Fitting a minibinder to a lipocalin-like protein from Pontibacter

The surface that the binder covered was mostly a run of beta strands, with a few loops and part of a helix at its margins. It belonged to a lipocalin-like domain-containing protein from Pontibacter, and it mixed hydrophobic side chains with polar and charged ones.

The target sequence: MKTTITSLFSLLFASAFLVGCEDCGSATITEPTVADTEWLVYSSGDTAVFKDENADTVWYVRTGIYAQSTPGDGYNVSDECIEKLNTQIANIMEDTREAADQRQPYLGTLILSKPDSLLVRIGVGTQATWSIDTAAATQEKEVNGKTYTGVYVLEGEGTKDTDVKNVYFNKSDGFLYVEFNNGRKLELIEVR

The starting binder, 88 residues long: MLTKEELEEKIDKALEIFIGFNKDDKKTNEFLRRILRFRKAGEVIIKDGDSRPIFNVKESPYGIRYAVIAKEEGDTIKIYIQFLPPKN

Folding the sequences together gives this model.
Amino acid sequence: MKTTITSLFSLLFASAFLVGCEDCGSATITEPTVADTEWLVYSSGDTAVFKDENADTVWYVRTGIYAQSTPGDGYNVSDECIEKLNTQIANIMEDTREAADQRQPYLGTLILSKPDSLLVRIGVGTQATWSIDTAAATQEKEVNGKTYTGVYVLEGEGTKDTDVKNVYFNKSDGFLYVEFNNGRKLELIEVR
Amino acid sequence: MLTKEELEEKIDKALEIFIGFNKDDKKTNEFLRRILRFRKAGEVIIKDGDSRPIFNVKESPYGIRYAVIAKEEGDTIKIYIQFLPPKN
């Protein structure tokens, strides 16, 4: 039952980006493939449920999907027309708590589609982001009593108490584990 | 329908998200920061009028043109920011 999601993305990009070519003809747009979009993980209506360090649940829902065309390689600001465009998509999951000072940082996934490559990035809030080397060897990890395969393990670079220390992420389930320097953590229970 | 202020806030949020994700790509990061600066200087005009994406074409003092396209789908906002070629 994934056909509906794939069709929606394809229709959206095909119709939305012709505005930039009104004086110059059509641009060649590099759009994500179906396989590319799997790296975004979360769909509309998904809820990711985590257990925190106190065994309380933390609920994330998708609050935004953002797409941006960028000029392709070789664009010069003096060019009269943009002939090649790449596509970035960012998918954002946010903590559902009403009090902003109680919310955990948002969880983000991003793809950038280029003619001959795909960049995949993930983030915890605005200051902790990583590129996923999709060709790298993955690991198995146990999180909240479940064994996950295909896991990327990413280390934070910040040293403040509130900075991210570690993240486990895989393509099929998204964020599995987030740990902060101060001992706060999120351990995935389910994505429903 | 979103007000102009609500849409501008969503555009700014989207640009900050992309700036964060592109922190190690200097060219893209500087491009996005420049667009955010122009948006905050009031260079985005939002036209009201239909169920389709609303966009504005602006020309900055530096000859940079861009369009902002936003579309509501359910309770989700899809926002595109597209850089356009110089008019001349």

All structures here were predicted, and every effect on binding was a computed judgment of the modelled interface, with nothing measured.

At the start, the binder's first helix laid Phe18 and Phe21 across the target's strands, while its fourth strand ran beside the target's Ala67. A script chose the substitutions, and each candidate was built from and compared with the best design so far.

The first candidate changed the binder's Ala14 to Val and Phe21 to Leu, and was expected to reduce affinity. Val14 still met the target's Tyr66. Phe21 had lain against the target's Gly108 to Leu110, Arg121 to Gly123 and Thr129, with a backbone hydrogen bond to Arg121, but leucine kept only Leu110. A flat ring probably suited this glycine-lined patch better, though the substitutions were not separated.

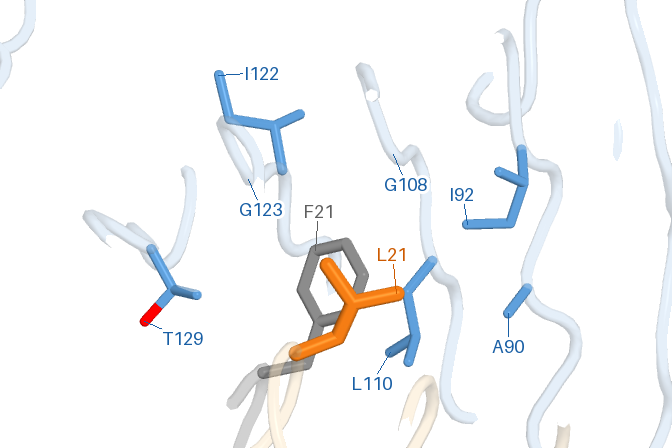
Phe21 to Leu near the target's Gly108, Leu110 and Gly123, with the old side chain gray, the new one orange and target residues blue. Here and below, any dashes link polar atoms that lie close in one sampled model; the discussion ignores those that don't recur across predictions.

Changing the binder's Phe21 to Ala and Asn22 to Gly was also expected to reduce affinity. No reliable placement of the binder emerged. The pair removed the ring and the amide that had hydrogen-bonded to the target's Gln88, and glycine may also have loosened the helix.

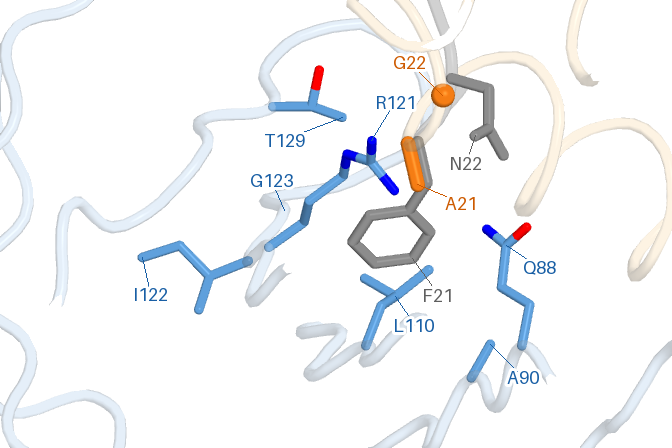
Phe21 to Ala and Asn22 to Gly, with the target's Gln88, Leu110 and Arg121.

Next came Phe21 to His, Lys27 to Trp and Ile69 to Val, for an expected drop in affinity. The binder moved, and histidine added a hydrogen bond to the target's Arg121 but lost Gly108, Thr109 and Gly123. The binder's Trp27 only grazed a target loop, and Val69 made no lasting contact. A smaller, polar ring may have covered the patch less well.

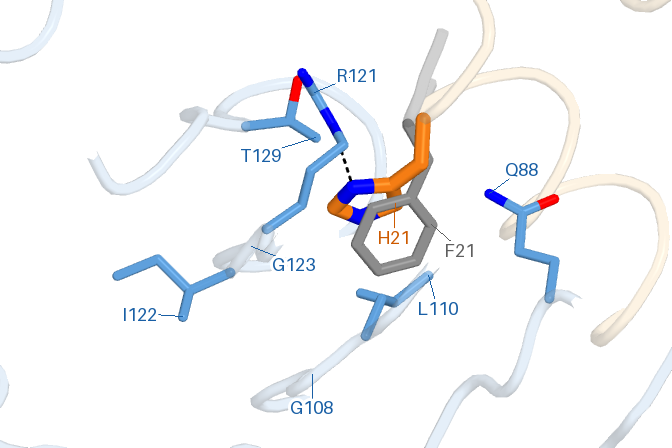
Phe21 to His beside the target's Leu110, Arg121 and Thr129.

Pairing Phe21 to Leu with Pro86 to Asp was expected to reduce affinity. Leucine again reached only the target's Leu110. As the binder resettled, its Asp86 landed against the target's Leu18, an unpromising neighbor for a charge. Either substitution could have been responsible.

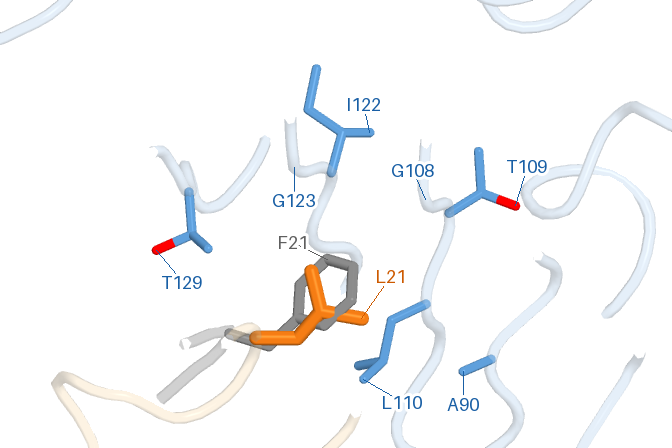
Phe21 to Leu, with the target's Gly108, Leu110 and Ile122.

A candidate carrying Phe21 to Asp, Ile81 to Thr and Phe83 to Val was expected to reduce affinity sharply. Its position on the target could not be predicted with confidence. In the fourth strand, Ile81 had rested on the target's Gln68, and Phe83 on Pro71 and Ile82. Shrinking both while bringing a charge to the hydrophobic patch plausibly weakened two regions at once.

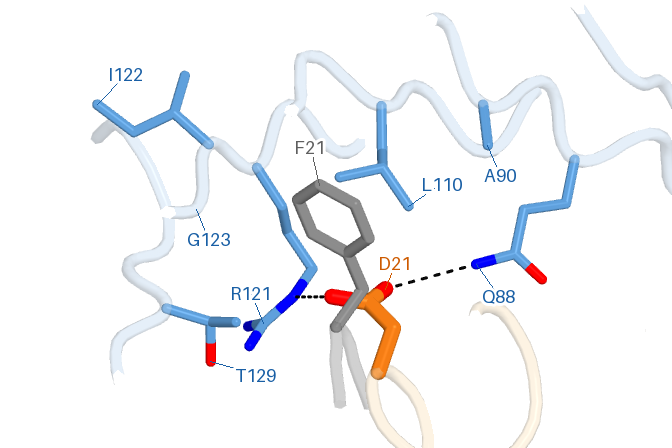
Phe21 to Asp among the target's Leu110, Arg121 and Ile122.

With Lys40 to Arg and Gln82 to Ile, expected affinity stayed about level. Neither binder position held a contact before or after. The binder shifted, gaining a backbone hydrogen bond from its Ile77 to the target's Ala67 while its Phe83 left the target's Pro71. The starting design remained the best so far.

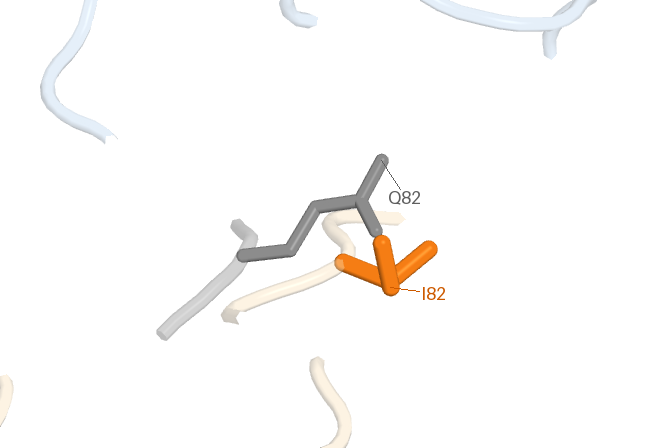
Gln82 to Ile, with the old binder overlaid on the new pose and no target residue near enough to draw.

Changing Phe31 to Tyr and Phe83 to Lys was expected to enhance affinity. Tyr31, in the binder's second helix, kept the contact with the target's Pro71. Lys83 gave up the target's Pro71 and Ile82 and just brushed Glu80, in an acidic loop that might favor a positive charge. The binder's Ile77 gained the backbone bond to the target's Ala67, but that had also appeared in the previous candidate without benefit. Both substitutions were carried forward.

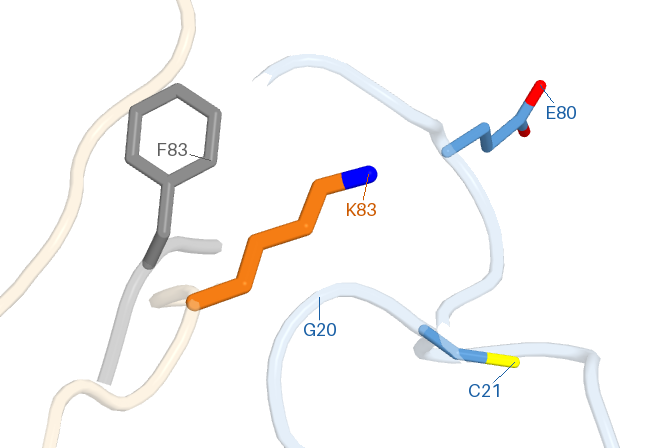
Phe83 to Lys near the target's Cys21 and Glu80, with the old binder overlaid on the new pose.

On this new background, Phe21 to Leu, Leu32 to Thr and Pro85 to Tyr left expected affinity essentially unchanged. Leu21 retained only the target's Gly108 and Leu110, and Tyr85 found no partner. However, the binder's Thr32 added a hydrogen bond to the target's Gln68, and its Asp25 formed a salt bridge with Arg121. Losing the ring thus seemed tolerable in some company, though the candidate was not kept.

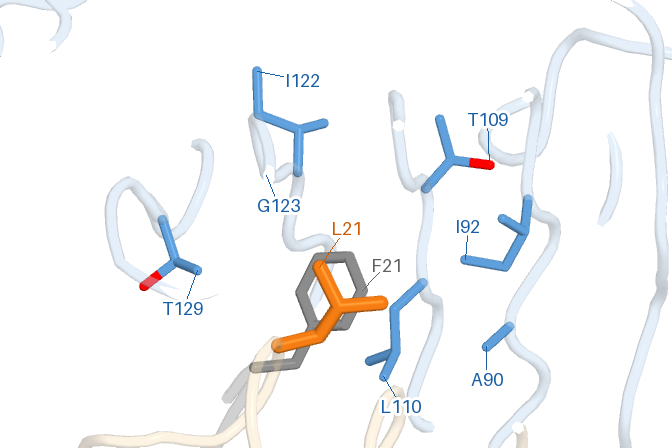
Phe21 to Leu, with the target's Leu110, Ile122 and Thr129.

Glu16 to Arg, Ile17 to Ala and Asn22 to Arg together made little difference to expected affinity. In the binder's first helix, Arg16 skimmed the target, and Ala17 scarcely reached the target's Ile92 and Tyr106, where isoleucine had fitted. Arg22 kept the hydrogen bond to the target's Gln88 but lost one to Arg121. A new salt bridge from the binder's Asp24 to that arginine may have compensated.

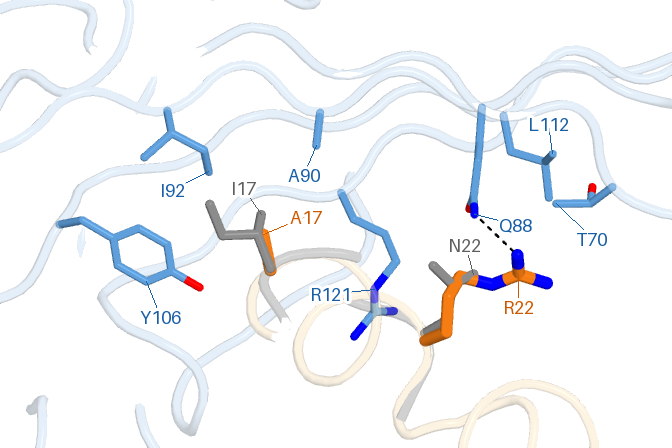
Ile17 to Ala and Asn22 to Arg, with the target's Gln88, Ile92, Tyr106 and Arg121.

The combination of Pro53 to Lys, Ile69 to Phe and Thr76 to Ile was expected to enhance affinity. Lys53 stayed clear of the target. Phe69, in the binder's third strand, reached the target's Leu12, Ala16 and Val19, which isoleucine had not, while Ile76 kept threonine's contact with the target's Ile65. Added hydrophobic burial was a plausible cause, although the binder also moved and no substitution was tested alone. This became the best design so far.

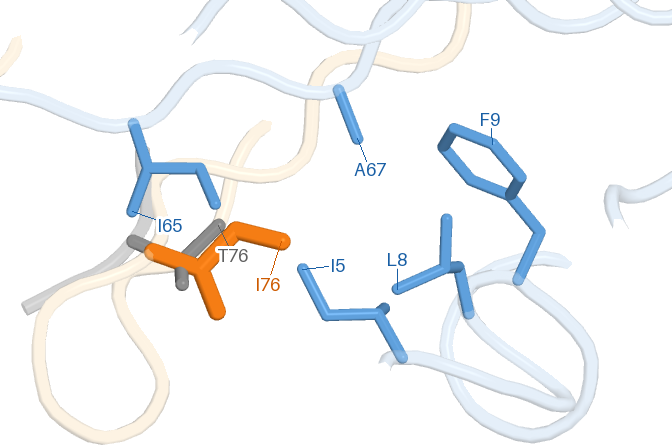
Thr76 to Ile beside the target's Leu8, Phe9 and Ile65.

Asn22 to Thr with Ser60 to Thr was expected to reduce affinity. The shorter Thr22 lost asparagine's hydrogen bonds to the target's Gln88 and Arg121, and position 60 lay outside the interface. The binder's Phe69 and Tyr80 also slipped from the target's Val19 and Leu12, respectively, leaving the cause uncertain.

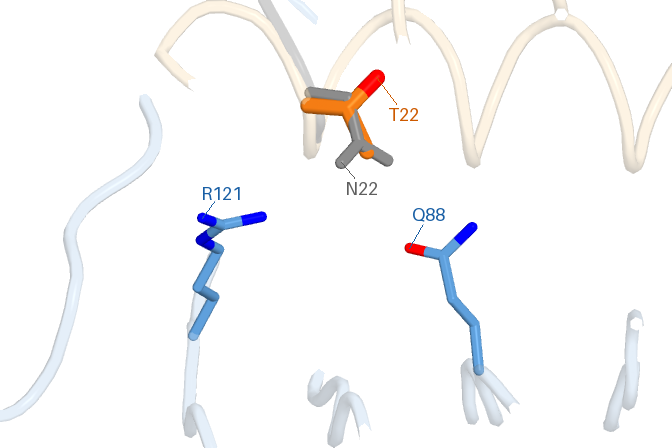
Asn22 to Thr, with the target's Gln88 and Arg121.

Expected affinity fell with Ile11 to Leu and Ser51 to Gly. Neither binder position engaged the target, so direct contacts offered no explanation. The effect may have been indirect, as the binder's Phe69 lost the target's Ala16 and Val19, and its Lys78 lost Leu8.

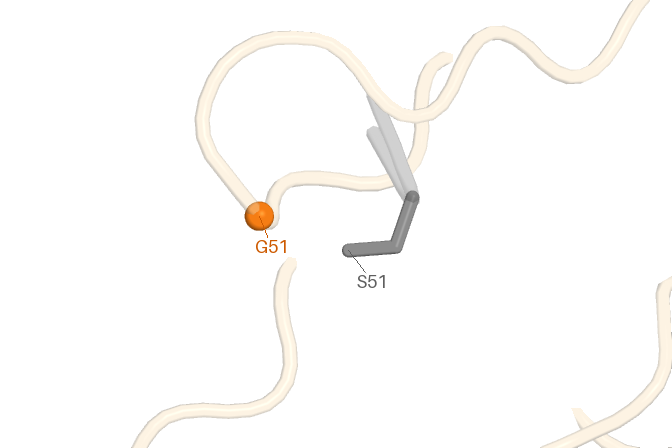
Ser51 to Gly, with the old binder overlaid on the new pose and no target residue within drawing range.

Another candidate combined Asn22 to Thr, Asp48 to Lys and Ser60 to Thr, and was expected to reduce affinity. Thr22 again lacked the hydrogen bonds, and Lys48 lost aspartate's faint contact with the target's Ser15. The binder's Phe69 and Lys78 came away from the same hydrophobic partners as in the previous candidate.

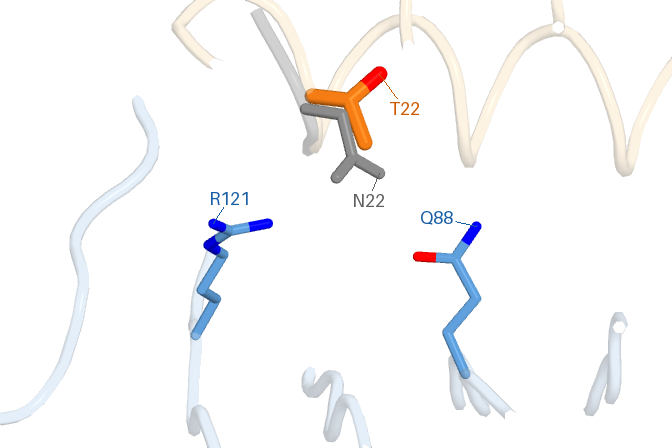
Asn22 to Thr near the target's Gln88 and Arg121.

Asp50 to Glu and Ser51 to Gly had no clear effect on expected affinity. Glu50 just reached the target's Ser15, Gly51 stayed out of contact, and the binder's Lys27 gained a hydrogen bond to the target's Asn76. The binder's Phe69 lost the target's Ala16 and Val19 here too, so that loss did not reliably signal a setback.

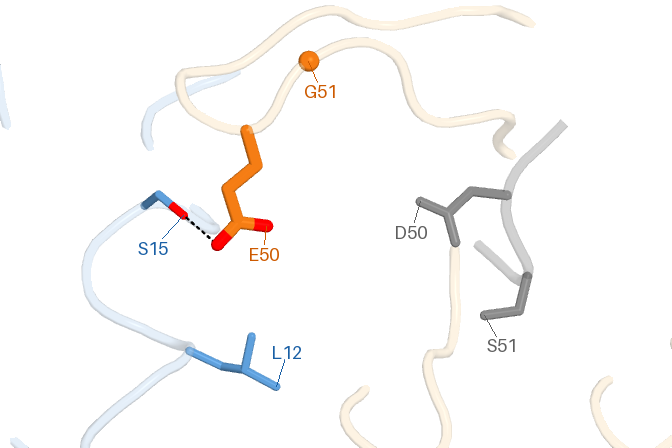
Asp50 to Glu and Ser51 to Gly near the target's Leu12 and Ser15, with the old binder overlaid on the new pose.

Asn22 to Thr together with Lys58 to Leu was expected to enhance affinity. Thr22 once more gave up its hydrogen bonds, and Leu58, in the binder's second strand, was no more engaged than lysine had been. Elsewhere, the binder's Lys23 bonded to the backbone of the target's Thr126, and its Gln82 settled against the target's Ile82. These contacts did not fully explain the gain. Since both unsuccessful Thr22 candidates had carried Thr60 and lacked Leu58, the accompanying substitutions probably made the difference. Thr22 and Leu58 were kept.

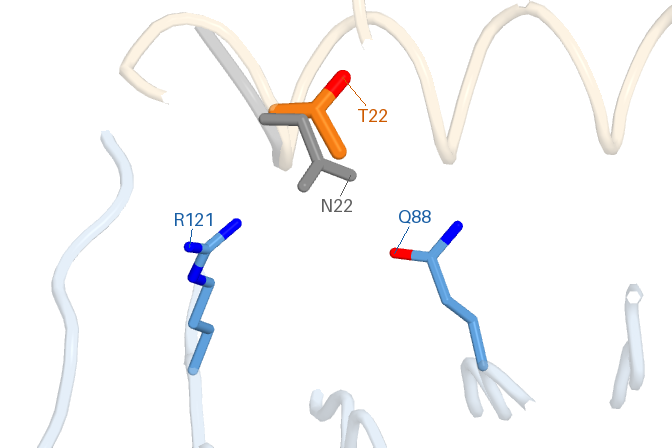
Asn22 to Thr, shown with the target's Gln88 and Arg121.

Changing Lys10 to Leu, Ile79 to Ala and Lys83 to Arg was expected to reduce affinity greatly. The predicted complex became too uncertain to read. Beforehand, Lys10 had leaned on the target's Tyr66, Ile79 had touched Gln68 and paired with the backbone of Ala67 and Ser69, and Lys83 had hydrogen-bonded to the backbone of Val77 and Asp79. Alanine favors strands less than isoleucine does and may have undermined the pairing, but all three substitutions remained suspects.

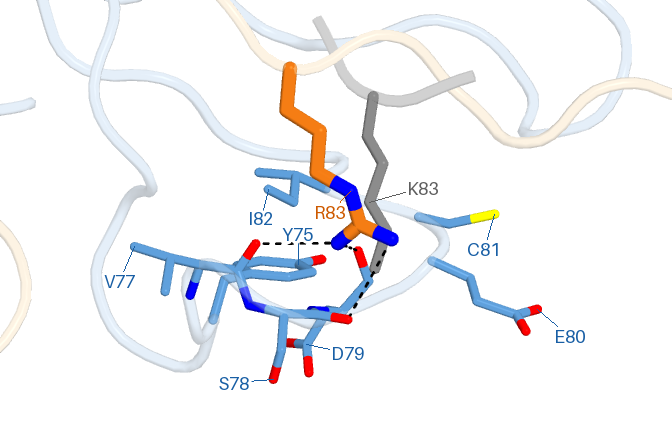
Lys83 to Arg beside the target's Val77, Asp79, Glu80 and Ile82.

The best design overall carried Asn22 to Thr, Phe31 to Tyr, Pro53 to Lys, Lys58 to Leu, Ile69 to Phe, Thr76 to Ile and Phe83 to Lys. Its interface was predicted with confidence, and it was expected to bind far more strongly than the starting design.

Its sequence: MLTKEELEEKIDKALEIFIGFTKDDKKTNEYLRRILRFRKAGEVIIKDGDSRKIFNVLESPYGIRYAVFAKEEGDIIKIYIQKLPPKN

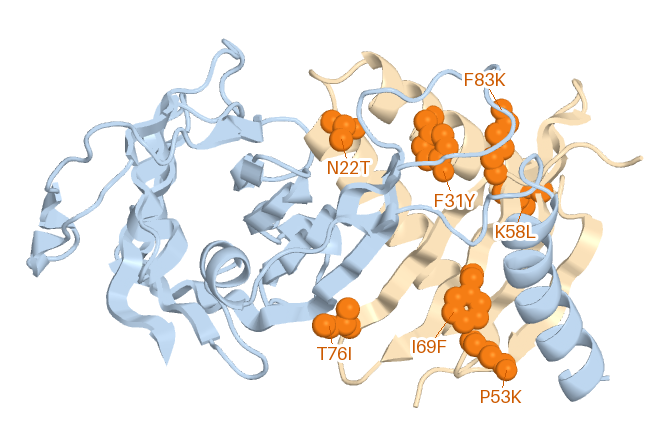
The final complex, with the target pale blue, the binder pale orange and side chains that differ from the start as orange spheres.

The predictions favored a binder with two main holds on this target. One was a helix presenting aromatic rings: Phe18 over the target's Tyr66, Ala90 and Leu110, and Phe21 over Gly108, Leu110 and Gly123. Position 18 was never varied, and no candidate replacing Phe21 came out ahead. The binder's Ile17 and a salt bridge from its Lys13 to the target's Glu94 flanked them, while the hydrogen bonds at binder position 22 appeared dispensable.

The other hold was a strand pairing with the target's Ile65 to Ser69, with isoleucines at binder positions 76, 77, 79 and 81 and Tyr80 against the target's Phe13 and Leu85. Around it, the predictions favored a design with Tyr31 on the target's Pro71, Lys83 at the acidic loop and Phe69, although that ring's contacts came and went. They argued against small, polar or charged residues at position 21 and against trimming the strand's isoleucines, with the caution that these changes were only ever judged in combination.